The starting design is a 67-residue helical minibinder, and it has no settled way of sitting on its target, a protein from the Bacteroidota/Chlorobiota group annotated as a nuclear pore complex subunit. Every structure and binding change described here is computed from predicted interfaces, with nothing measured.

The target, possibly one domain of the full protein: MSEPINLEKTKNSPEIILDKGASIFKIAGRSIVEDPKDFYTPIYNWIEDYIKAPLKATNFVFDLEYFNSSSARQIMEIIMLLEKIPATGNKVKVDWLYEEGDEMSKERGDEIKLVSKLDFEIKEYPAEDF

The starting binder: NPSDSEEEAALAAQFKAAVEQGDRDEARRVLREIIRLGSVSDDLLFALFRLFLLYQVKSRRYEAAAQ

Modelled complex:
Amino acid sequence: MSEPINLEKTKNSPEIILDKGASIFKIAGRSIVEDPKDFYTPIYNWIEDYIKAPLKATNFVFDLEYFNSSSARQIMEIIMLLEKIPATGNKVKVDWLYEEGDEMSKERGDEIKLVSKLDFEIKEYPAEDF
Amino acid sequence: NPSDSEEEAALAAQFKAAVEQGDRDEARRVLREIIRLGSVSDDLLFALFRLFLLYQVKSRRYEAAAQ
Repeated sequence: MSEPINLEKTKNSPEIILDKGASIFKIAGRSIVEDPKDFYTPIYNWIEDYIKAPLKATNFVFDLEYFNSSSARQIMEIIMLLEKIPATGNKVKVDWLYEEGDEMSKERGDEIKLVSKLDFEIKEYPAEDF
Repeated sequence: NPSDSEEEAALAAQFKAAVEQGDRDEARRVLREIIRLGSVSDDLLFALFRLFLLYQVKSRRYEAAAQ
């Protein structure tokens, strides 16, 4: 069993919460890291270990405001790794959240959904008041 | 690398053909192969995603209008 991952977001890196005990699987914020492969490798390894004994149902949440092309490849690889969960007899769903009016994030979710074999839902949430 | 360049060109051609034919499963299969291929640039991969999305949106509009 892997220790939970709980990384606070920064201006250029997303919040990461991967916690089996709490049933929280979340990547949120901005992904403009210098070396996305190095940043995402521990996350990938955590998920690779998790799928050996996953929960009956996994709800994996993305709430990304922005990410560069090399982060996109890493995110798609994570989603393709999660596709191994159904073969264990367990369920997995991806929720791609975007803020109302953020057409860029919605389009990115649509692109990733097309390559995914998972139950993948794109969900809008209300814009913040400013 | 010429052999990587030839493989990349072949996959891109397969992807374009699948998209033009509306073969969603084949387009997805080829795109997933491109993701795993280490020689394809991230920018090209992302551009192929956007083209696929645009074509699928147009196809859905035609199907909806026919109802």

Each variant makes one or more swaps in the template, the best binder so far.

Following L31Y and R32W, the target is predicted to be bound worse than by the starting design. The swaps put large aromatic side chains next to each other in the binder's second helix. Neither version docks reliably, so there are no contacts to explain the loss, and the template stays as it is.

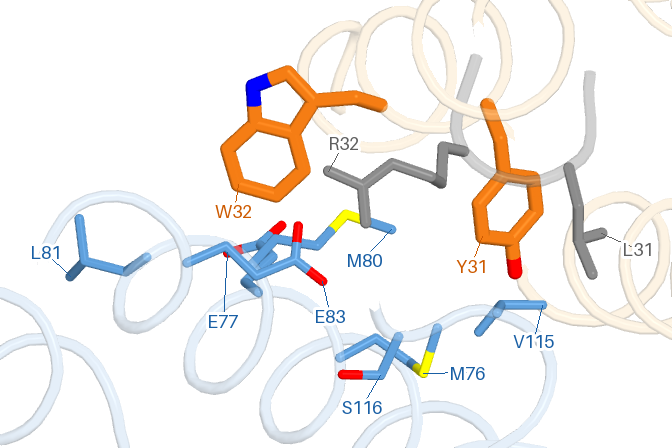
L31Y and R32W near target M76, M80, E83 and V115, with old side chains in gray, new ones in orange and target residues in blue. The close-ups each come from a single predicted structure, whose polar contacts are dashed; the text follows the consensus of the predictions, so the two can differ.

With R32P and L53N present, the binder's hold is expected to loosen. Proline lacks the backbone hydrogen that helps hold a helix together, so P32 may disturb helix 2. Its effect cannot be separated from that of N53 in helix 3, however, and the binder's placement remains uncertain. Both swaps are dropped.

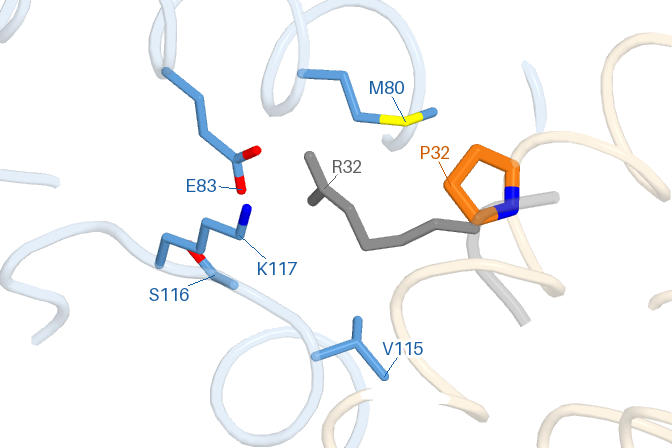
R32P alongside target M80, E83, V115 and K117.

The sequence containing L53H binds the target more tightly in the model. The binder now takes up a definite position, with H53 in helix 3 resting against target D110, E111 and L114. Histidine is polar but has a flat ring, which plausibly suits a patch of acidic and greasy side chains better than leucine does. This variant becomes the template.

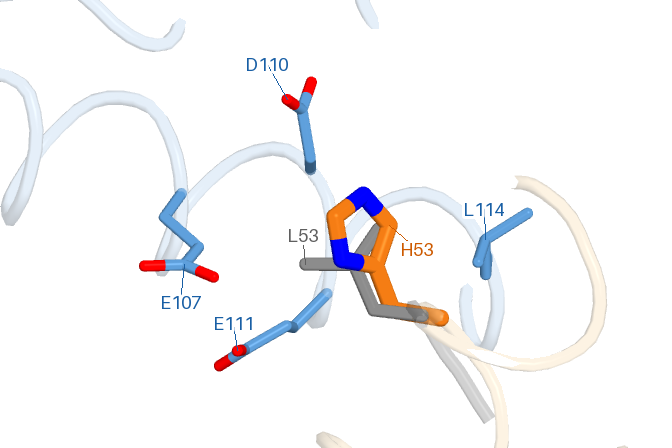
L53H with target E107, D110, E111 and L114.

If Q14R is introduced, the predicted verdict is essentially no change. Position 14 lies in helix 1, where neither glutamine nor the longer, positively charged arginine keeps any contact with the target. The template retains Q14.

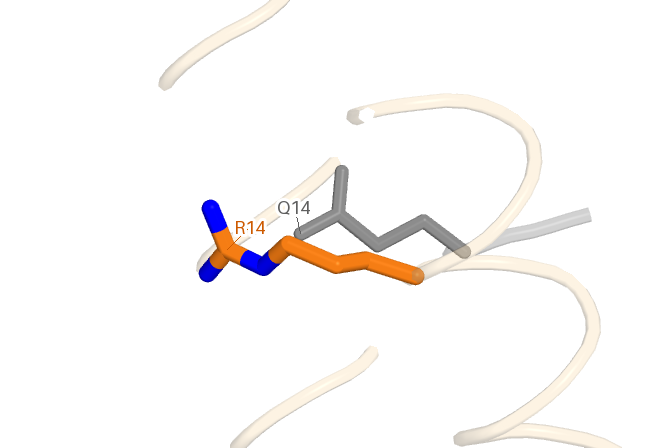
Q14R, with no target residue close enough to draw.

After R32H, the target is expected to be bound far worse than by the template. Binder R32 lies against target M80, V115 and K117 and forms a salt bridge with E83, although it also sits near the positive charge of K117. With histidine in its place, the binder no longer docks in a dependable way. The shorter, mostly neutral side chain probably cannot both cover the nonpolar surface and pair with the acid. R32 stays.

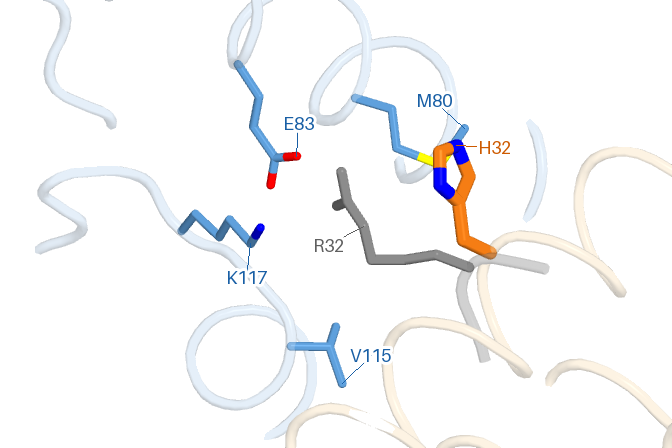
R32H among target M80, E83, V115 and K117.

Provided V30L and F46M are present, the modelled hold tightens. Position 30 in helix 2 has no lasting target contact before or after. In helix 3, F46 touches target F67, S69 and A72, whereas M46 keeps S69 and A72. A backbone hydrogen bond from binder I35 to target R73 also disappears. These contacts don't explain the gain, which could come from either swap, and both enter the template.

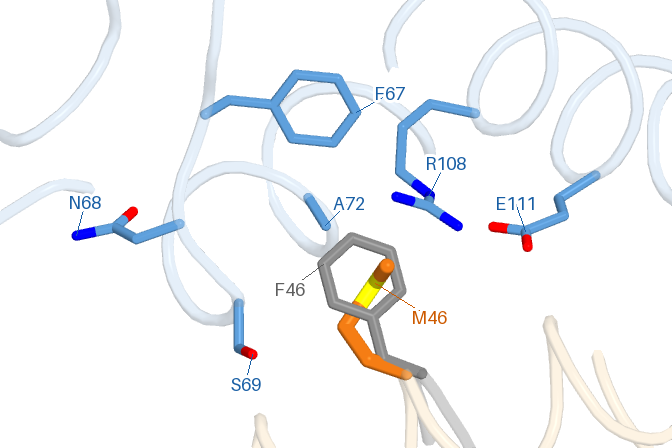
F46M beside target F67, S69 and A72.

The variant carrying Q56A is computed to bind about as tightly as the template. Glutamine at this spot in helix 3 leans on target L114, and alanine does too. That suggests the glutamine's polar tip adds little to a contact with leucine. The swap is not kept.

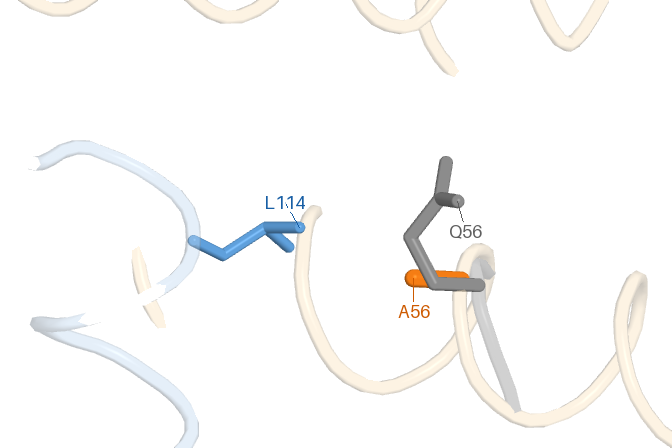
Q56A next to target L114.

When R32Q and I35W go in together, the prediction is a large impairment. In the template, R32 pairs with target E83 and hydrogen-bonds to the backbone of V115, while I35, one turn along helix 2, nestles against target M76 and M80. The variant loses any clear placement. Glutamine removes a charge and tryptophan may crowd the methionines, but the pair leaves the blame undivided. Both are discarded.

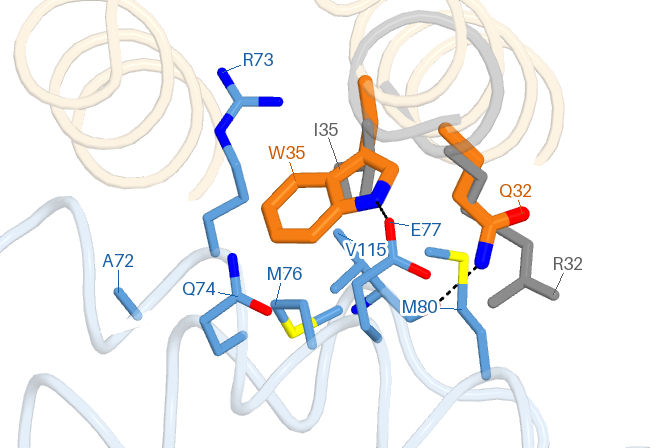
R32Q and I35W near target R73, M76, M80 and V115.

Following L45I, predicted binding is about as good as the template's. Leucine and isoleucine are nonpolar and equal in size, and either lies against target R73 from this position early in helix 3. The backbone hydrogen bond between binder I35 and target R73 returns without evident benefit, so L45 remains.

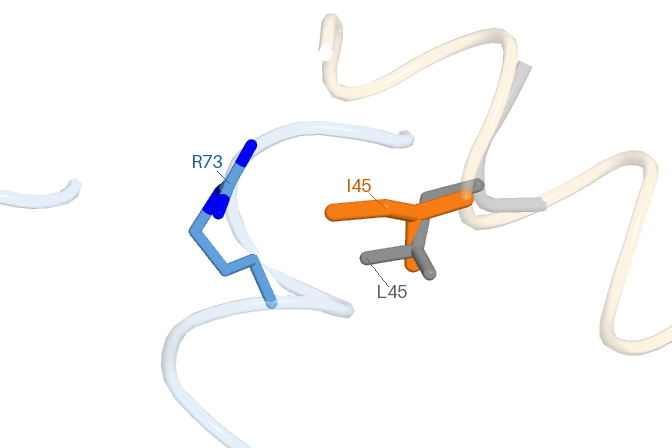
L45I beside target R73.

With R28W in place, the hold is predicted to loosen. R28 in helix 2 hydrogen-bonds to the backbone of target L114 and touches V115. Tryptophan keeps those contacts, adds a bond to the V115 backbone and reaches K117. Elsewhere, binder I35 gains its backbone bond to target R73 and H53 picks up L114, while R32 stops resting on V115. The bulky ring may disturb its neighbor R32, or the lost charge may matter. Extra contacts do not guarantee a better design, and R28 stays.

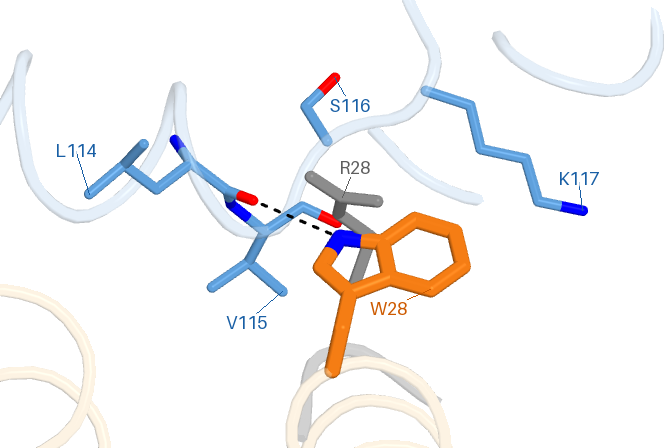
R28W with target L114, V115, S116 and K117.

The sequence containing K16L and L31I is predicted to bind more tightly. Position 16 in helix 1 has no steady partner on the target in either form, and position 31 meets target V115 as leucine or isoleucine. A subtler fit against the valine or better packing within the binder could be responsible, but the contacts don't say. Both swaps are carried forward.

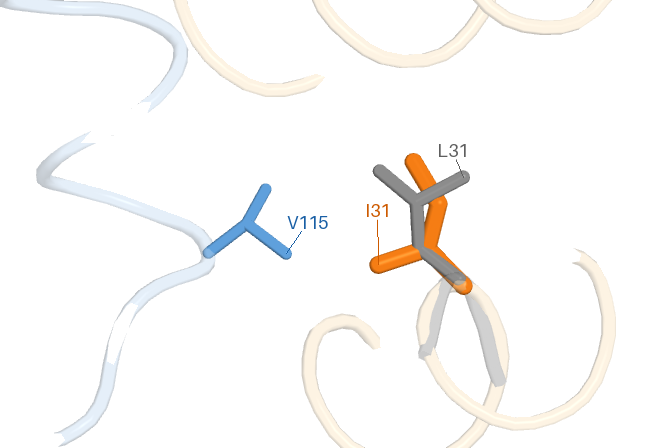
L31I next to target V115.

If R32Y and R50H are introduced, the computed verdict is a severe impairment. Y32 spreads across target M76, M80, E83, V115 and K117, but it trades the E83 salt bridge for a hydrogen bond and loses the bond to the V115 backbone. In helix 3, H50 replaces a likely repulsion from target R108 with a hydrogen bond to E111. Since that looks benign, and R32H was damaging alone, losing R32 is the likelier cause. Neither swap is kept.

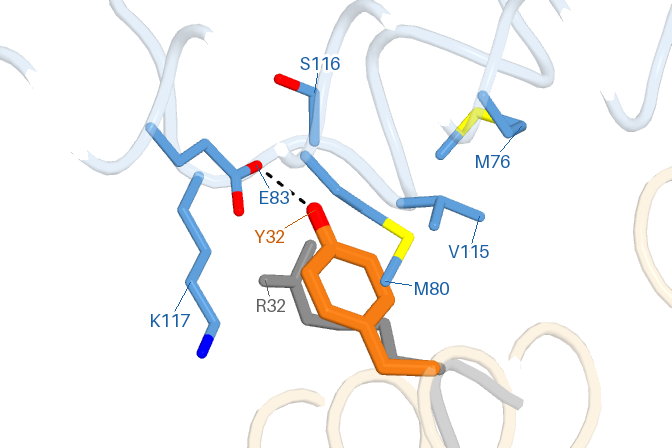
R32Y among target M76, M80, E83, V115 and K117.

After R32E, R36H, H53Y and Q56W, the target is expected to be bound far worse. E32 forms a salt bridge with target K117, but it puts a negative charge beside E83 and loses the V115 backbone bond. H36 only grazes target M80, where R36 made fuller contact. In helix 3, Y53 adds a hydrogen bond to target D110 and reaches L114, and W56 stays on L114.

Helix 2 also rearranges its contacts. R28 takes over target E83 and moves its backbone bond from L114 to V115, R24 bonds to the L114 backbone, and I31 leaves V115. The charge reversal at position 32 is a reasonable suspect, though four simultaneous swaps cannot prove it. The template is unchanged.

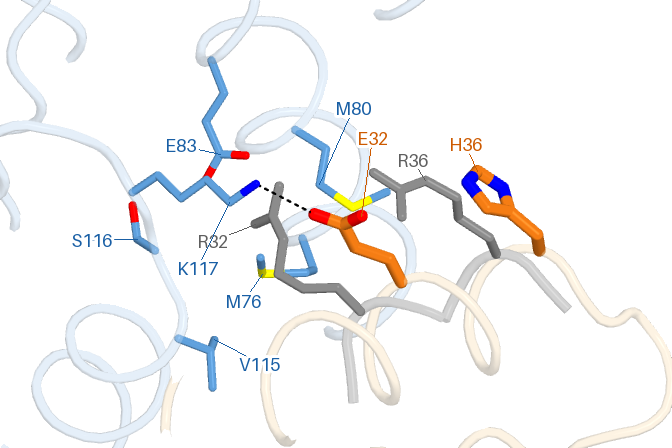
R32E and R36H near target M76, M80, E83 and K117.

With Y55Q present, the modelled grip stays about the same. Although position 55 belongs to helix 3, which forms part of the interface, neither tyrosine nor glutamine there engages the target consistently. Y55 is retained.

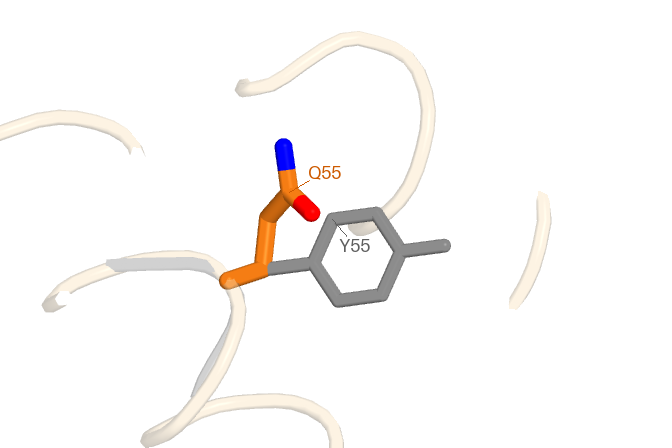
Y55Q, with no target residue near enough to be shown.

The variant containing F49M binds more tightly in the prediction. Both side chains reach from helix 3 to a hydrophobic patch made by target M76, I112 and V115. Alongside the swap, binder D42 comes to rest against target R73, and F52 loses touch with V115. Flexible methionine may let the helix settle a little differently over the same patch, though the unchanged partners leave the reason open. M49 joins the template.

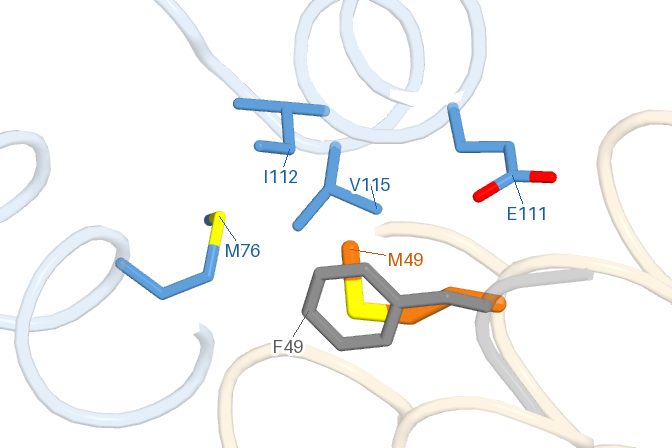
F49M with target M76, E111, I112 and V115.

When A12V, S41E, R60A and Y62E are introduced, the predicted verdict is improvement. Position 12 in helix 1 and positions 60 and 62 in helix 3 make no sustained target contact. In the loop before helix 3, S41 has a backbone hydrogen bond to target R73, while E41 merely brushes that arginine, and binder D42 stops nestling against it. The contacts don't account for the gain. A more negative binder or a change in its own stability might, but no single swap can take the credit. All four are kept.

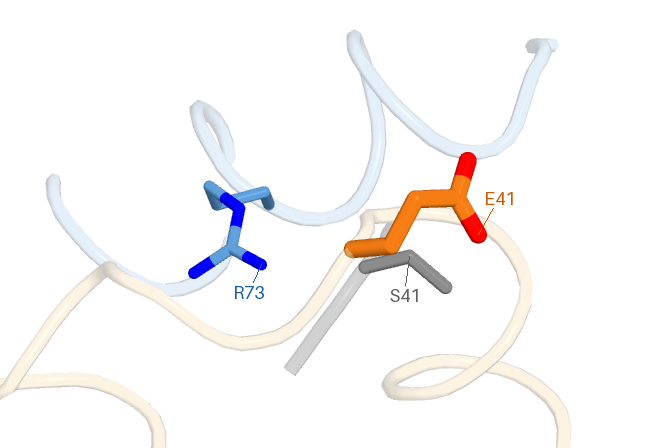
S41E beside target R73.

Following M49Y, the target is expected to be bound about as well as by the template. Tyrosine keeps target M76 but exchanges I112 and V115 for A72 and E111. Nearby, binder L45 gains target M76, R50 settles against R108, and M46 loses A72. The gains and losses seem to balance, so an aromatic ring can be accommodated here. M49 stays.

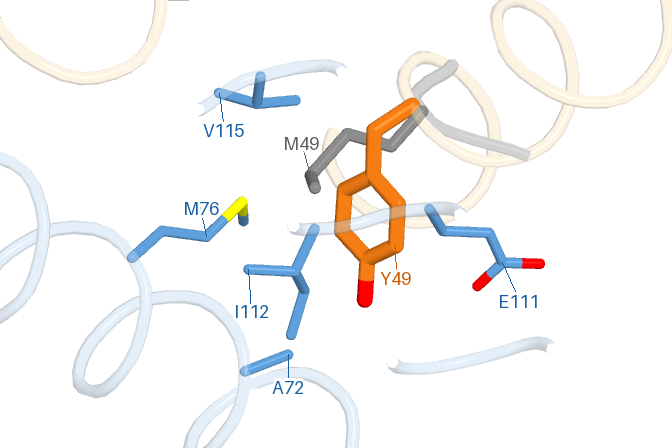
M49Y among target A72, M76, E111, I112 and V115.

Once E41M, M49K, R50W and F52Y are present, the predicted hold loosens sharply. K49 abandons the hydrophobic patch for salt bridges with target E107 and E111, close to the positive R108. W50 loses the arginine's salt bridge to target E111 and finds no stable replacement. Y52 adds target D110 and E111 to its L114 contact, and M41 skims S69 instead of R73.

The whole binder shifts. R28 stops resting on target V115 and bonds to the S116 backbone, R32 leans on V115, the backbone bond to target R73 passes from V40 to S39, and D42 leaves S69. Putting a charge where a nonpolar anchor sat is a plausible cause, though it is not tested alone. None of these swaps is kept.

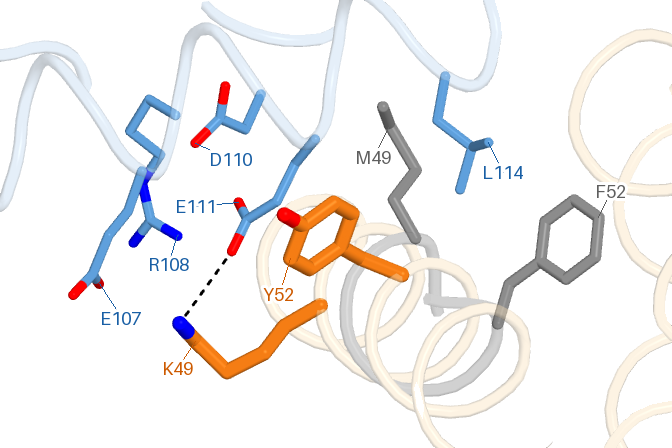
M49K and F52Y near target E107, R108, D110, E111 and L114, with the old binder laid onto the new pose.

The sequence containing E33Q is computed to bind with roughly unchanged tightness. Position 33 directly follows R32, but each step along a helix turns a side chain by about 100 degrees, and neither glutamate nor glutamine here keeps in touch with the target. E33 remains.

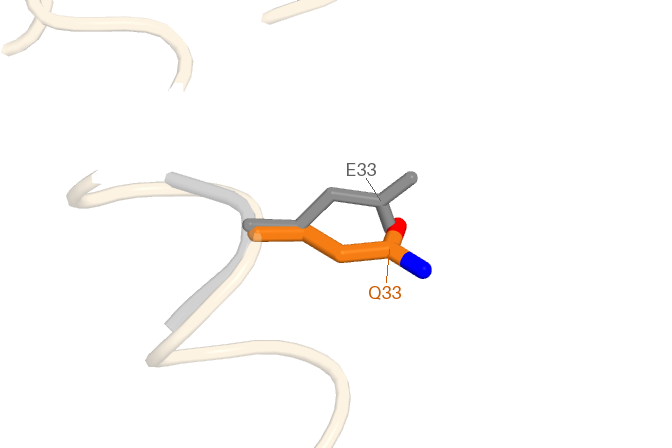
E33Q, with no target residue within drawing range.

The best design overall is the template reached with A12V, S41E, R60A and Y62E, which also carries K16L, V30L, L31I, M46 in place of F46, F49M and L53H. It is predicted to bind far better than the starting design, through a confidently modelled interface.

Its sequence is: NPSDSEEEAALVAQFLAAVEQGDRDEARRLIREIIRLGSVEDDLLMALMRLFHLYQVKSAREEAAAQ

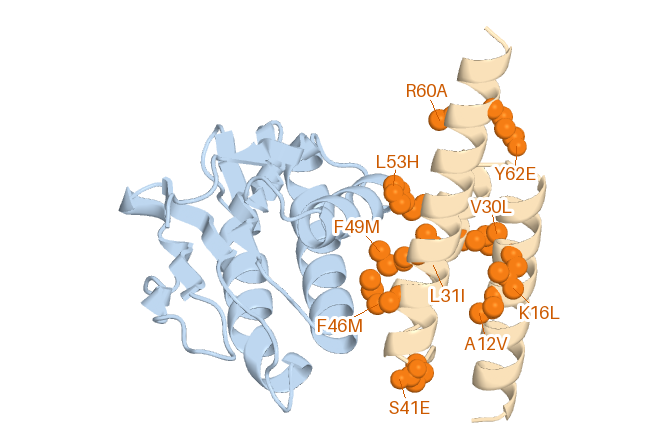
The whole final complex, with the target in pale blue, the binder in pale orange and side chains that differ from the start as orange spheres.

The predictions favor a binder that lays two helices across this target, covering its nonpolar surface and meeting the surrounding charges. On helix 2, the clearest preference is arginine at position 32, which lies along target M80, pairs with E83 and bonds to the V115 backbone. Every variant that replaces it fares worse. Around it, nonpolar I31 and I35 cover target V115, M76 and M80, while R24, R28 and R36 meet L114, V115 and M80. At position 28, arginine is favored over tryptophan.

On helix 3, the predictions favor histidine over leucine at 53, beside target D110 and E111, and an uncharged, largely nonpolar side chain at 49, where methionine beats phenylalanine and tyrosine roughly matches methionine. R50 pairs with target E111, and F52 and Q56 cover L114, though alanine serves about as well at 56. Toward the other end, the V40 backbone, acidic D42 and D43, and nonpolar L45 and M46 engage the target stretch from S69 to R73.

The changes to avoid are replacing R32, putting a bulky ring at 28 and, more tentatively, placing a charge at 49. New hydrogen bonds or salt bridges do not by themselves improve predicted binding, and the favored designs keep R32 on target E83 with the neighboring hydrophobic surface covered.